# Reading mutations in a minibinder against ribonuclease P protein component 1

The starting design is a 74-residue minibinder that sits against ribonuclease P protein component 1 from an unclassified Candidatus Bathyarchaeota archaeon. All structures and outcomes here are computed, and none has been tested experimentally.

Target sequence: MRCLNTVLQDILVGKKAVIVKSRNPSYLNLSGTIIDETKETIMIDDGVKRRMIIKRGTTFHITLHDGTVLEIDGNMLVGRPEDRIKRRLRRRW

Starting binder: SEEEEKEFLAEFVSILSGSPRPPSEDGLKVEIENGVATVYREDGSIPMRVRNLEKFLRYLRRNFSFYDEFFRSQ

Here is the predicted structure of the unmutated complex.
């Protein structure tokens, strides 16, 4: 069972995101679909172009497929998903 | 119960952030008020907030076995 990997991969990618706090005022209220994640950025496609949004100092509102809204501090997400999983698995299942 | 839900959310944030430590060593605390859950650290930062906790937990149960596995291990 790959429950932990599935949660980390599926919770963000493919979901609608709105930027509600940012160090770059041009990104406030940017809305789009999360299409990829790097160590320091989240890539959001706003229907016009793809934007790489720095995680640090950015707060996201993520809407899950059932309409649930999560407010997530980008500082928490620094690091690639697979690297975050490795740290956890070494300590516990 | 509400206490179990708080414990789950702290663990969920710990997992999502990739922390190698238990939530208590990271200073994670959870408050639930009017169905809204806030996960925060001792320094006042808020890694995650859930607008409708009951709905979010239902989403996790429907889409992932992680939720049931957590409570089964209690």
């Amino acid at each position: 069972m790959r429950c932990l990997n599935t949660v980390l991969q599926d919770i963000l990618v493919g979901k609608k995101a709105v930027i509600v706090k940012s160090r770059n005022p041009s990104y406030l209220n940017l809305s789009g679909t999360i299409i990829d994640e790097t160590k320091e950025t989240i890539m959001i496609d706003d229907g016009v172009k793809r934007r790489m949004i720095i995680k640090r100092g950015t707060t996201f509102h993520i809407t899950l497929h059932d309409g649930t809204v999560l407010e997530i501090d980008g500082n928490m997400l620094v690091g690639r998903p697979e690297d975050r999983i490795k740290r956890r698995l070494r300590r516990r299942w | 119960s509400e206490e179990e839900e708080k414990e789950f959310l702290a663990e969920f944030v710990s997992i999502l952030s990739g922390s190698p430590r238990p939530p208590s060593e990271d200073g994670l605390k959870v408050e639930i008020e009017n169905g809204v859950a806030t996960v925060y650290r001792e320094d006042g930062s808020i890694p995650m907030r859930v607008r409708n906790l009951e709905k979010f937990l239902r989403y996790l149960r429907r889409n992932f076995s992680f939720y049931d596995e957590f409570f089964r291990s209690q």

The binder's first helix lies against target L4, L8, M76 and L77, with polar links to target R84 and R88. Its third strand pairs with the target backbone at V69, E71 and D73. Its second helix rests F56 and Y59 against target L64 and nearby residues.

Each design mutates the best binder so far, called the parent sequence.

## L16->I, S17->M, G18->W, P20->Q

If you tried these mutations, what outcome for binding would you anticipate? A large predicted decline, with no reliable bound structure. In the parent sequence, first-helix L16 and S17 lie against target M76, the following G18 hydrogen-bonds to target R87, and loop P20 grazes target R91. Added bulk may crowd this snug corner.

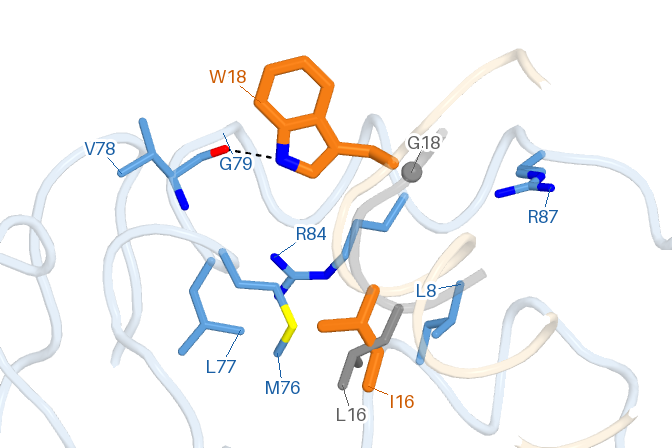
Binder G18->W and L16->I near target L8, M76, L77, R84 and R87, with old side chains gray, new ones orange and target residues blue. The close-ups each come from a single predicted structure, whose polar contacts are dashed; the description keeps to bonds found in a majority of the models.

## I15->M, S17->A, P20->E, P47->L

Would you estimate that this set strengthens, weakens or preserves binding? It strengthens binding, by this prediction, and becomes the parent sequence. In the first helix, M15 keeps target L4 but leaves target R88, and A17 stays on target M76. Loop E20 now meets target R87, a suitable partner for an acid. Third-strand L47 retains proline's contacts with target D73 and M76.

Binder S14 gains a hydrogen bond to target R91 and binder R41 a salt bridge to target D73, while binder R51 releases target V69. No single mutation can claim the gain.

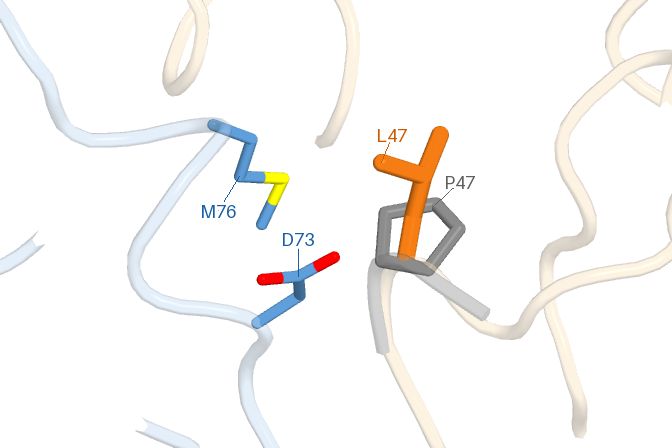
Binder P47->L beside target D73 and M76.

## S19->V, I46->P, F56->Y, Y59->L

How does this design compare with the parent sequence? It is predicted to underperform badly, and cannot be placed confidently. Loop residues S19 and I46 had only marginal contacts, but second-helix F56 and Y59 both covered target L64. Adding a hydroxyl to one ring and removing the other ring may spoil that hydrophobic fit.

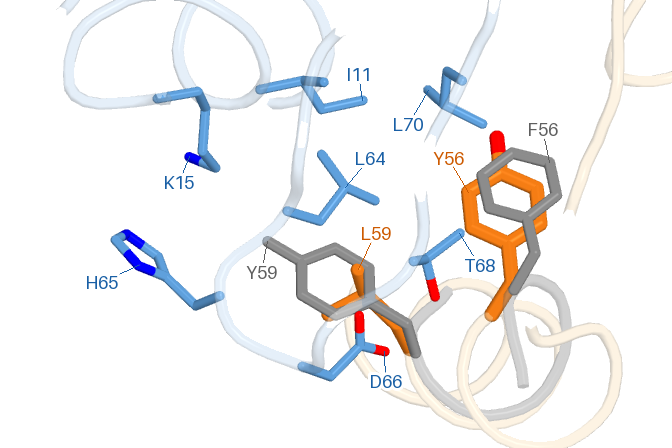
Binder F56->Y and Y59->L near target L64, D66, T68 and L70.

## P22->W, M48->R

What does this pair do to binding? It sharply weakens predicted binding, leaving no trustworthy pose. Loop P22 rested on target R91, and third-strand M48 brushed target E71, I72 and M76. Losing proline's rigidity or putting a charge beside hydrophobic residues could be responsible.

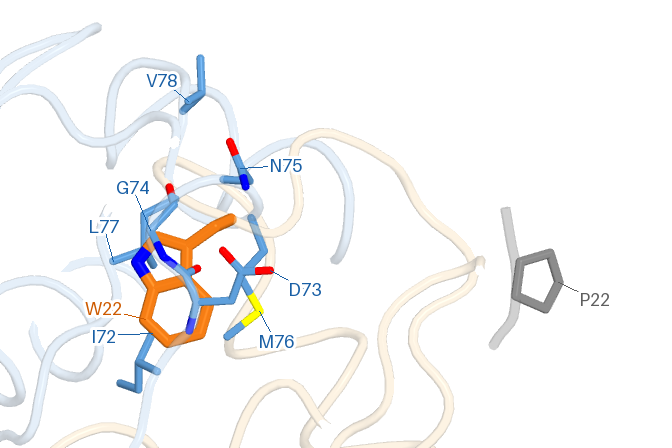
Binder P22->W, overlaid on the earlier pose, with target I72, D73, M76 and L77.

## L16->K, F56->R, N63->M, F66->L

Is binding worse or better with these mutations? Far worse in the prediction, with no dependable complex. Binder L16 touched target L8 and M76, and binder F56 touched target L64 and L70, so both new charges probably face unsuitable nonpolar surfaces. Third-helix F66 had contacted target L4, while second-helix N63 had no steady partner.

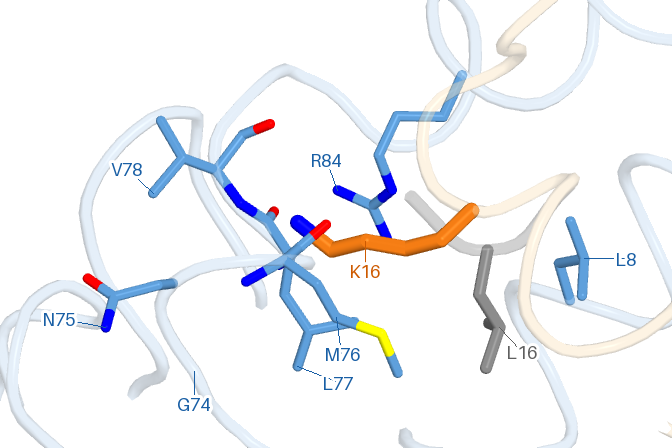
Binder L16->K, overlaid on the earlier pose, near target L8, M76, L77 and R84.

## K55->R, F64->Y

What would you anticipate from this pair? A predicted improvement, and both mutations are carried forward. Second-helix R55 gives up lysine's hydrogen bond to the backbone of target D66 but lies along both target D66 and T68. Loop Y64 keeps phenylalanine's contacts with target V7 and D10 and adds a hydrogen bond to D10. Either change may help, since both preserve the side chain's character while extending its reach.

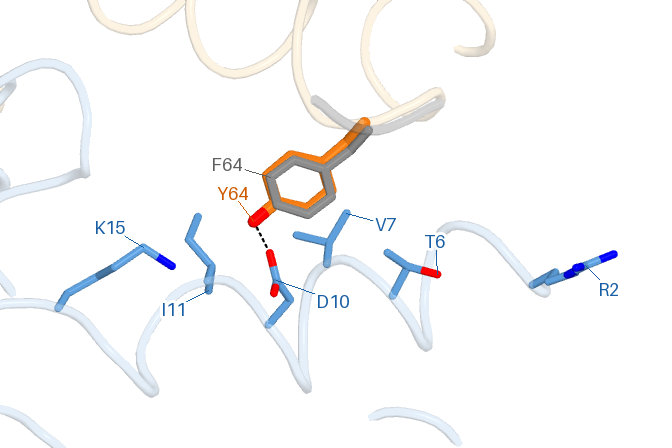
Binder F64->Y near target V7, D10 and I11.

## S19->R, R55->T

Do you estimate that these mutations strengthen, weaken or preserve binding? They weaken it greatly, by this estimate. Second-helix T55 hardly reaches target D66 and T68, where arginine rested. Loop R19, like serine, only skims target R88 and R91, but now brings a like charge. Lost reach and repulsion are both plausible causes.

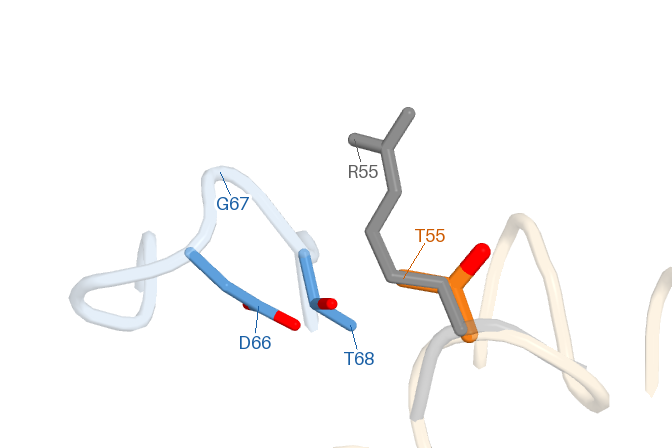
Binder R55->T beside target D66, G67 and T68.

## S14->I, S45->V

How does this design measure up to the parent sequence? It is predicted to fall short. First-helix I14 lacks the hydroxyl of serine and loses the hydrogen bond to target R91, though its backbone bonds to target R87. Loop V45 adds only a glancing contact with target D73. Binder E11 also loses its salt bridge to target R88, suggesting a disturbed polar network.

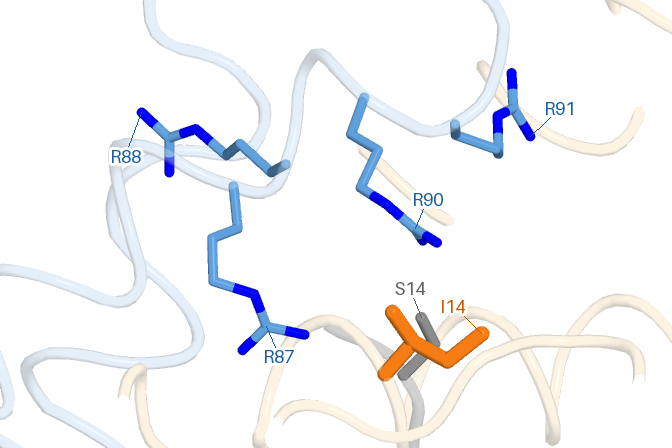
Binder S14->I near target R87, R88, R90 and R91.

## E11->L, S14->I

What do these first-helix mutations do to binding? They weaken it severely in the model. L11 trades salt bridges with target R88 and R91 for faint contact with target L89 and W93. I14 again exchanges the bond to target R91 for a backbone bond to target R87. Hydrophobic side chains seem poor partners for this arginine cluster.

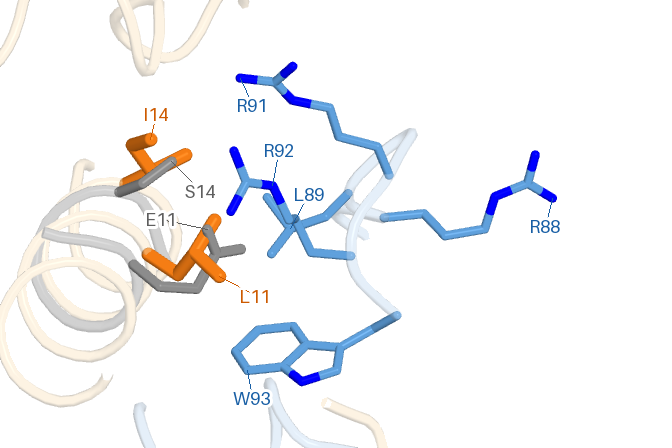
Binder E11->L and S14->I near target R88, L89, R91 and W93.

## S14->L, A17->S, R49->K, L60->D

Is binding better or worse with this set? Much worse, as predicted, and the pose shifts. First-helix L14 loses target R91, and S17 loosens alanine's hold on target M76. Third-strand K49 keeps the backbone bond to target E71. D60 drops a faint contact with target I11 and may destabilize the binder's second helix.

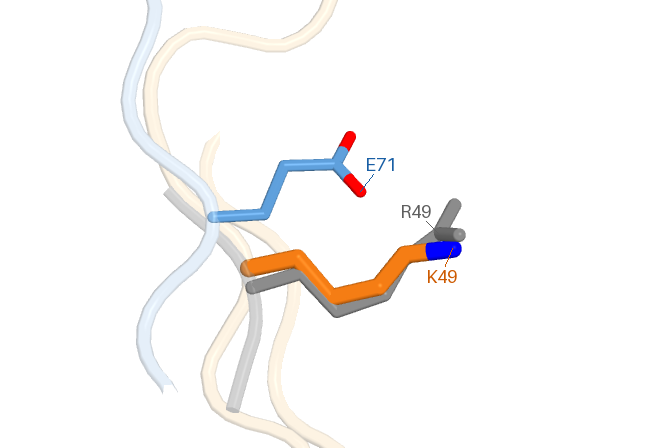
Binder R49->K beside target E71.

## A10->I, P23->L

What outcome would you expect from this pair? A predicted decline. First-helix position 10 has no steady target contact before or after, and loop position 23 loses only a light touch on target R91. Binder E11 loses its salt bridge to that arginine, which hints at an indirect effect.

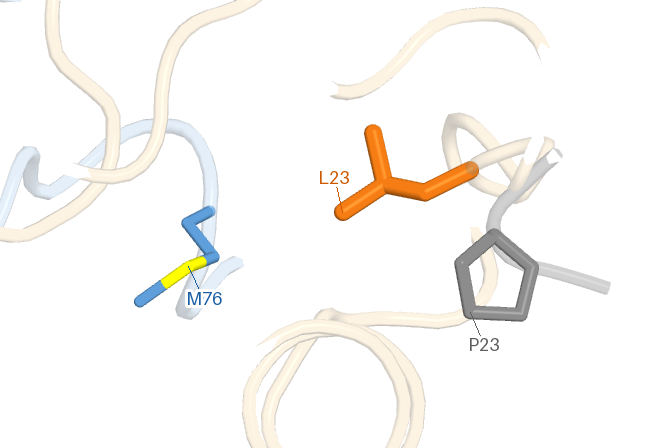
Binder P23->L, with the old binder overlaid on the new pose, and target M76.

## S14->I, R51->F

Would you judge that these mutations strengthen, weaken or preserve binding? They weaken it, by this prediction. Loop R51 only skimmed target V69, whereas F51 contacts target H61, V69 and E71 and bonds to the V69 backbone. However, the pose shifts, first-helix I14 again swaps target R91 for R87, and binder E11 loses both salt bridges. Those losses apparently outweigh the new packing.

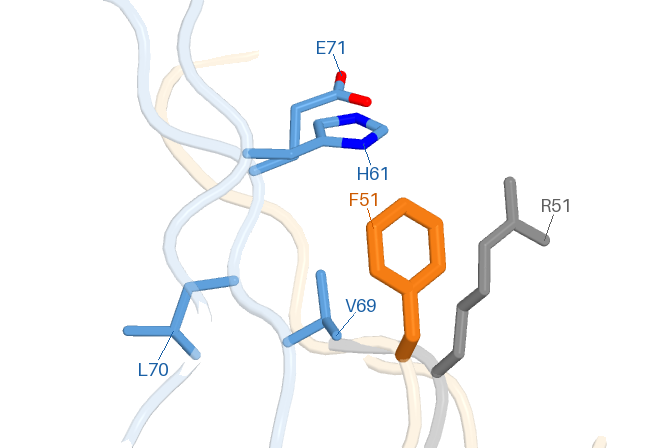
Binder R51->F near target H61, V69, L70 and E71.

## A10->I, V36->R

How does this design fare against the parent sequence? It is predicted to underperform. Neither first-helix position 10 nor second-strand position 36 steadily touches the target, before or after. Salt bridges from binder E11 and E20 to target R91 and R90 disappear, but the contacts do not explain why.

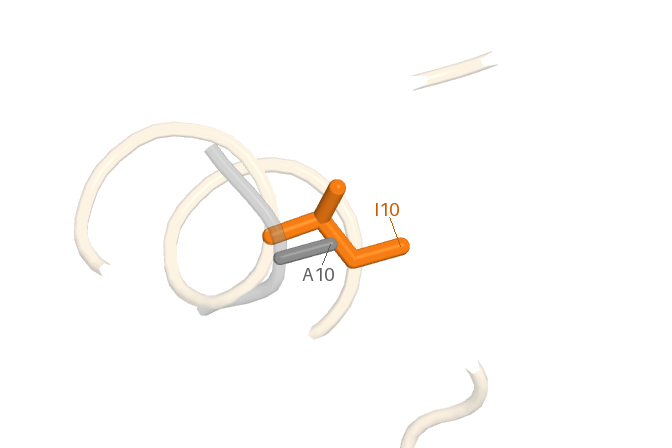
Binder A10->I, with no target residue close enough to draw.

## E11->N, R41->Q, R55->E, Y64->F

What does this set do to binding? It markedly weakens predicted binding. First-helix N11 loses the salt bridges to target R88 and R91, and loop Q41 loses the one to target D73. Second-helix E55 mostly withdraws from target D66, which may repel it. Loop F64 adds contact with target R2 but cannot hydrogen-bond to target D10.

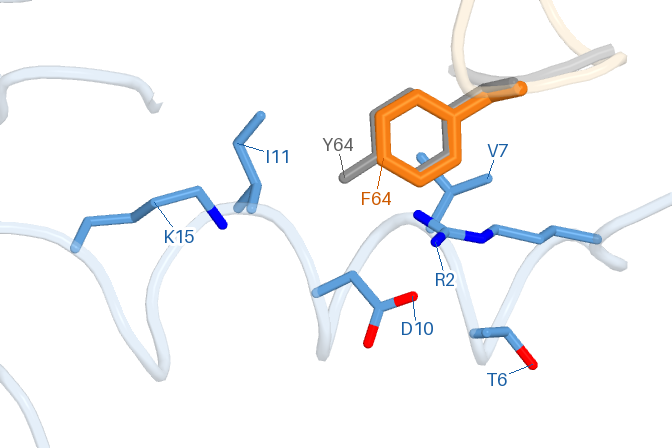
Binder Y64->F near target R2, V7 and D10.

## G18->D, R55->L

Is binding worse or better with this pair? Far worse, according to the model. Loop D18 gives up glycine's backbone bond to target R87, bonding instead to the backbone of target M76 and setting an acid against nonpolar target V78. Second-helix L55, like threonine and glutamate, scarcely meets target D66 and T68, suggesting that this site prefers a long, basic side chain.

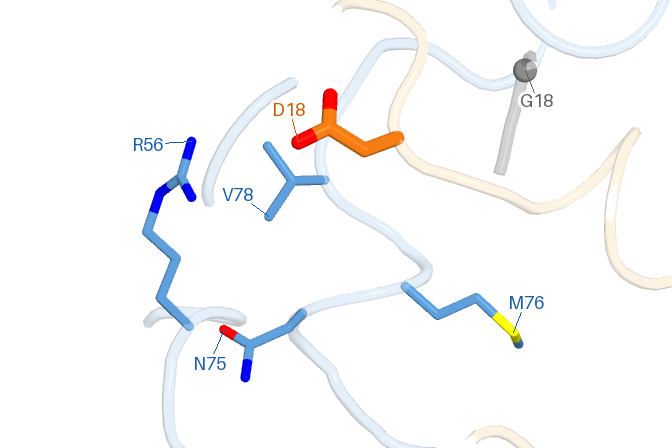
Binder G18->D, with the old binder overlaid on the new pose, near target R56, M76 and V78.

## L16->F, R21->Q, P23->E, F66->W

What would you anticipate from these mutations? A steep predicted decline. First-helix F16 spreads from target M76 onto L8 and L77, and third-helix W66 from target L4 onto V7 and W93. Loop Q21 and E23 lose faint contacts with target R91. The pose shifts and binder E11 loses both salt bridges, so the larger rings may push the binder out of position.

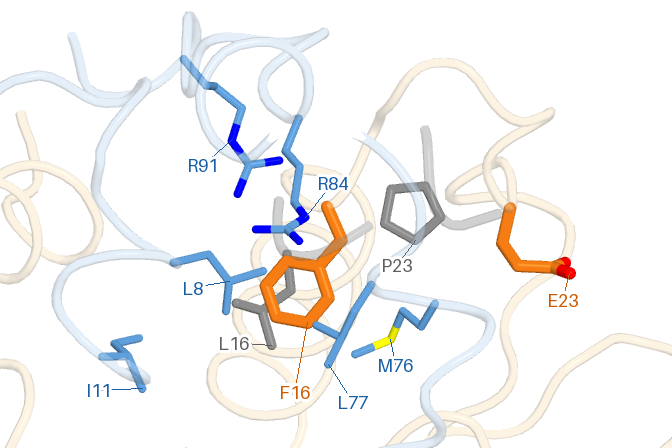
Binder L16->F and P23->E with target L8, M76, L77, R84 and R91.

## P23->L, Y67->F

Do you expect this pair to strengthen, weaken or preserve binding? It weakens binding substantially, by this estimate. Third-helix F67 gains a contact with target V7, but binder M15 loses that partner. Loop L23 leaves target R91, and neighboring P22 leaves target W93. Proline may help shape this loop, though the contacts do not account for so large a drop.

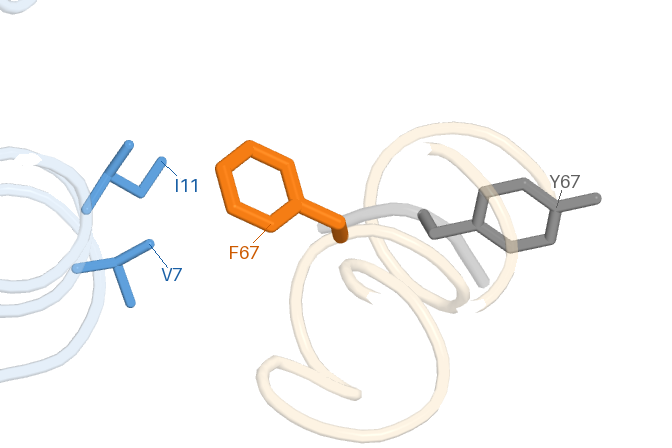
Binder Y67->F near target V7 and I11.

## V13->A, A17->G, M48->P, F66->L

How does this design compare with the parent sequence? It is predicted to do far worse, with no credible bound arrangement. First-helix V13 and A17 lay against target M76, and third-helix F66 against target L4, so all three contact residues shrink. Proline at the lightly contacting M48 may also disrupt the binder's third strand.

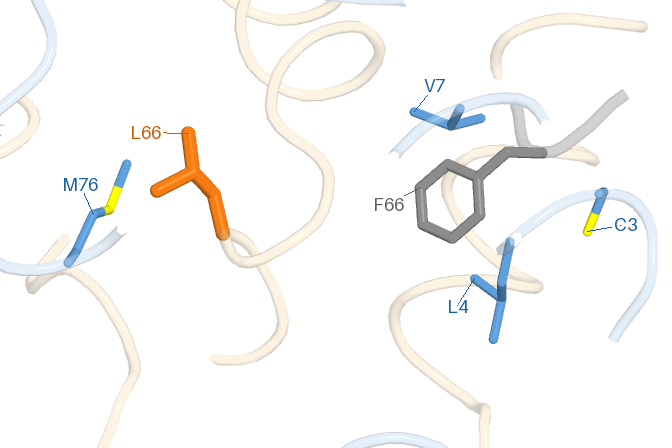
Binder F66->L, overlaid on the earlier pose, near target C3, L4, V7 and M76.

## What this target wants

The best design carries I15->M, S17->A, P20->E, P47->L, K55->R and F64->Y. It is predicted to bind far better than the start, with a confidently modeled interface.

Final binder: SEEEEKEFLAEFVSMLAGSERPPSEDGLKVEIENGVATVYREDGSILMRVRNLERFLRYLRRNYSFYDEFFRSQ

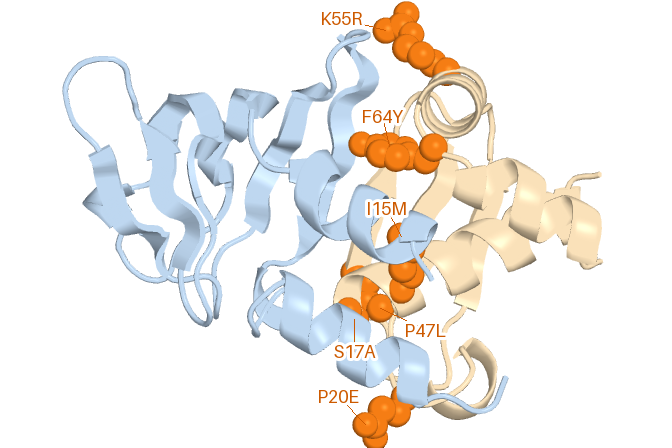
The final complex, with the target pale blue, the binder pale orange and side chains that differ from the start as orange spheres.

Because mutations always came in groups, preferences at individual positions are inferences. The predictions favor small to medium hydrophobic side chains around target M76, supplied by binder V13, L16, A17 and L47. Binder M15 and F66 cover target L4, and aromatic F56 and Y59 cover target L64. Binder L47 and R49 pair their backbones with target D73 and E71.

Around those contacts, the predictions favor complementary polar groups. Binder E11, S14 and E20 meet the target's arginine-rich stretch from R87 to R91, helped by the backbone of G18. Binder R41, R55 and Y64 meet target D73, D66 and D10, respectively.

The predictions disfavor hydrophobic replacements at binder 11 and 14, charges or altered bulk in the nonpolar patches, shorter or acidic side chains at 55, and replacing G18, P22 or P23. They also discourage adding local packing at the cost of the salt bridges to the target's arginines.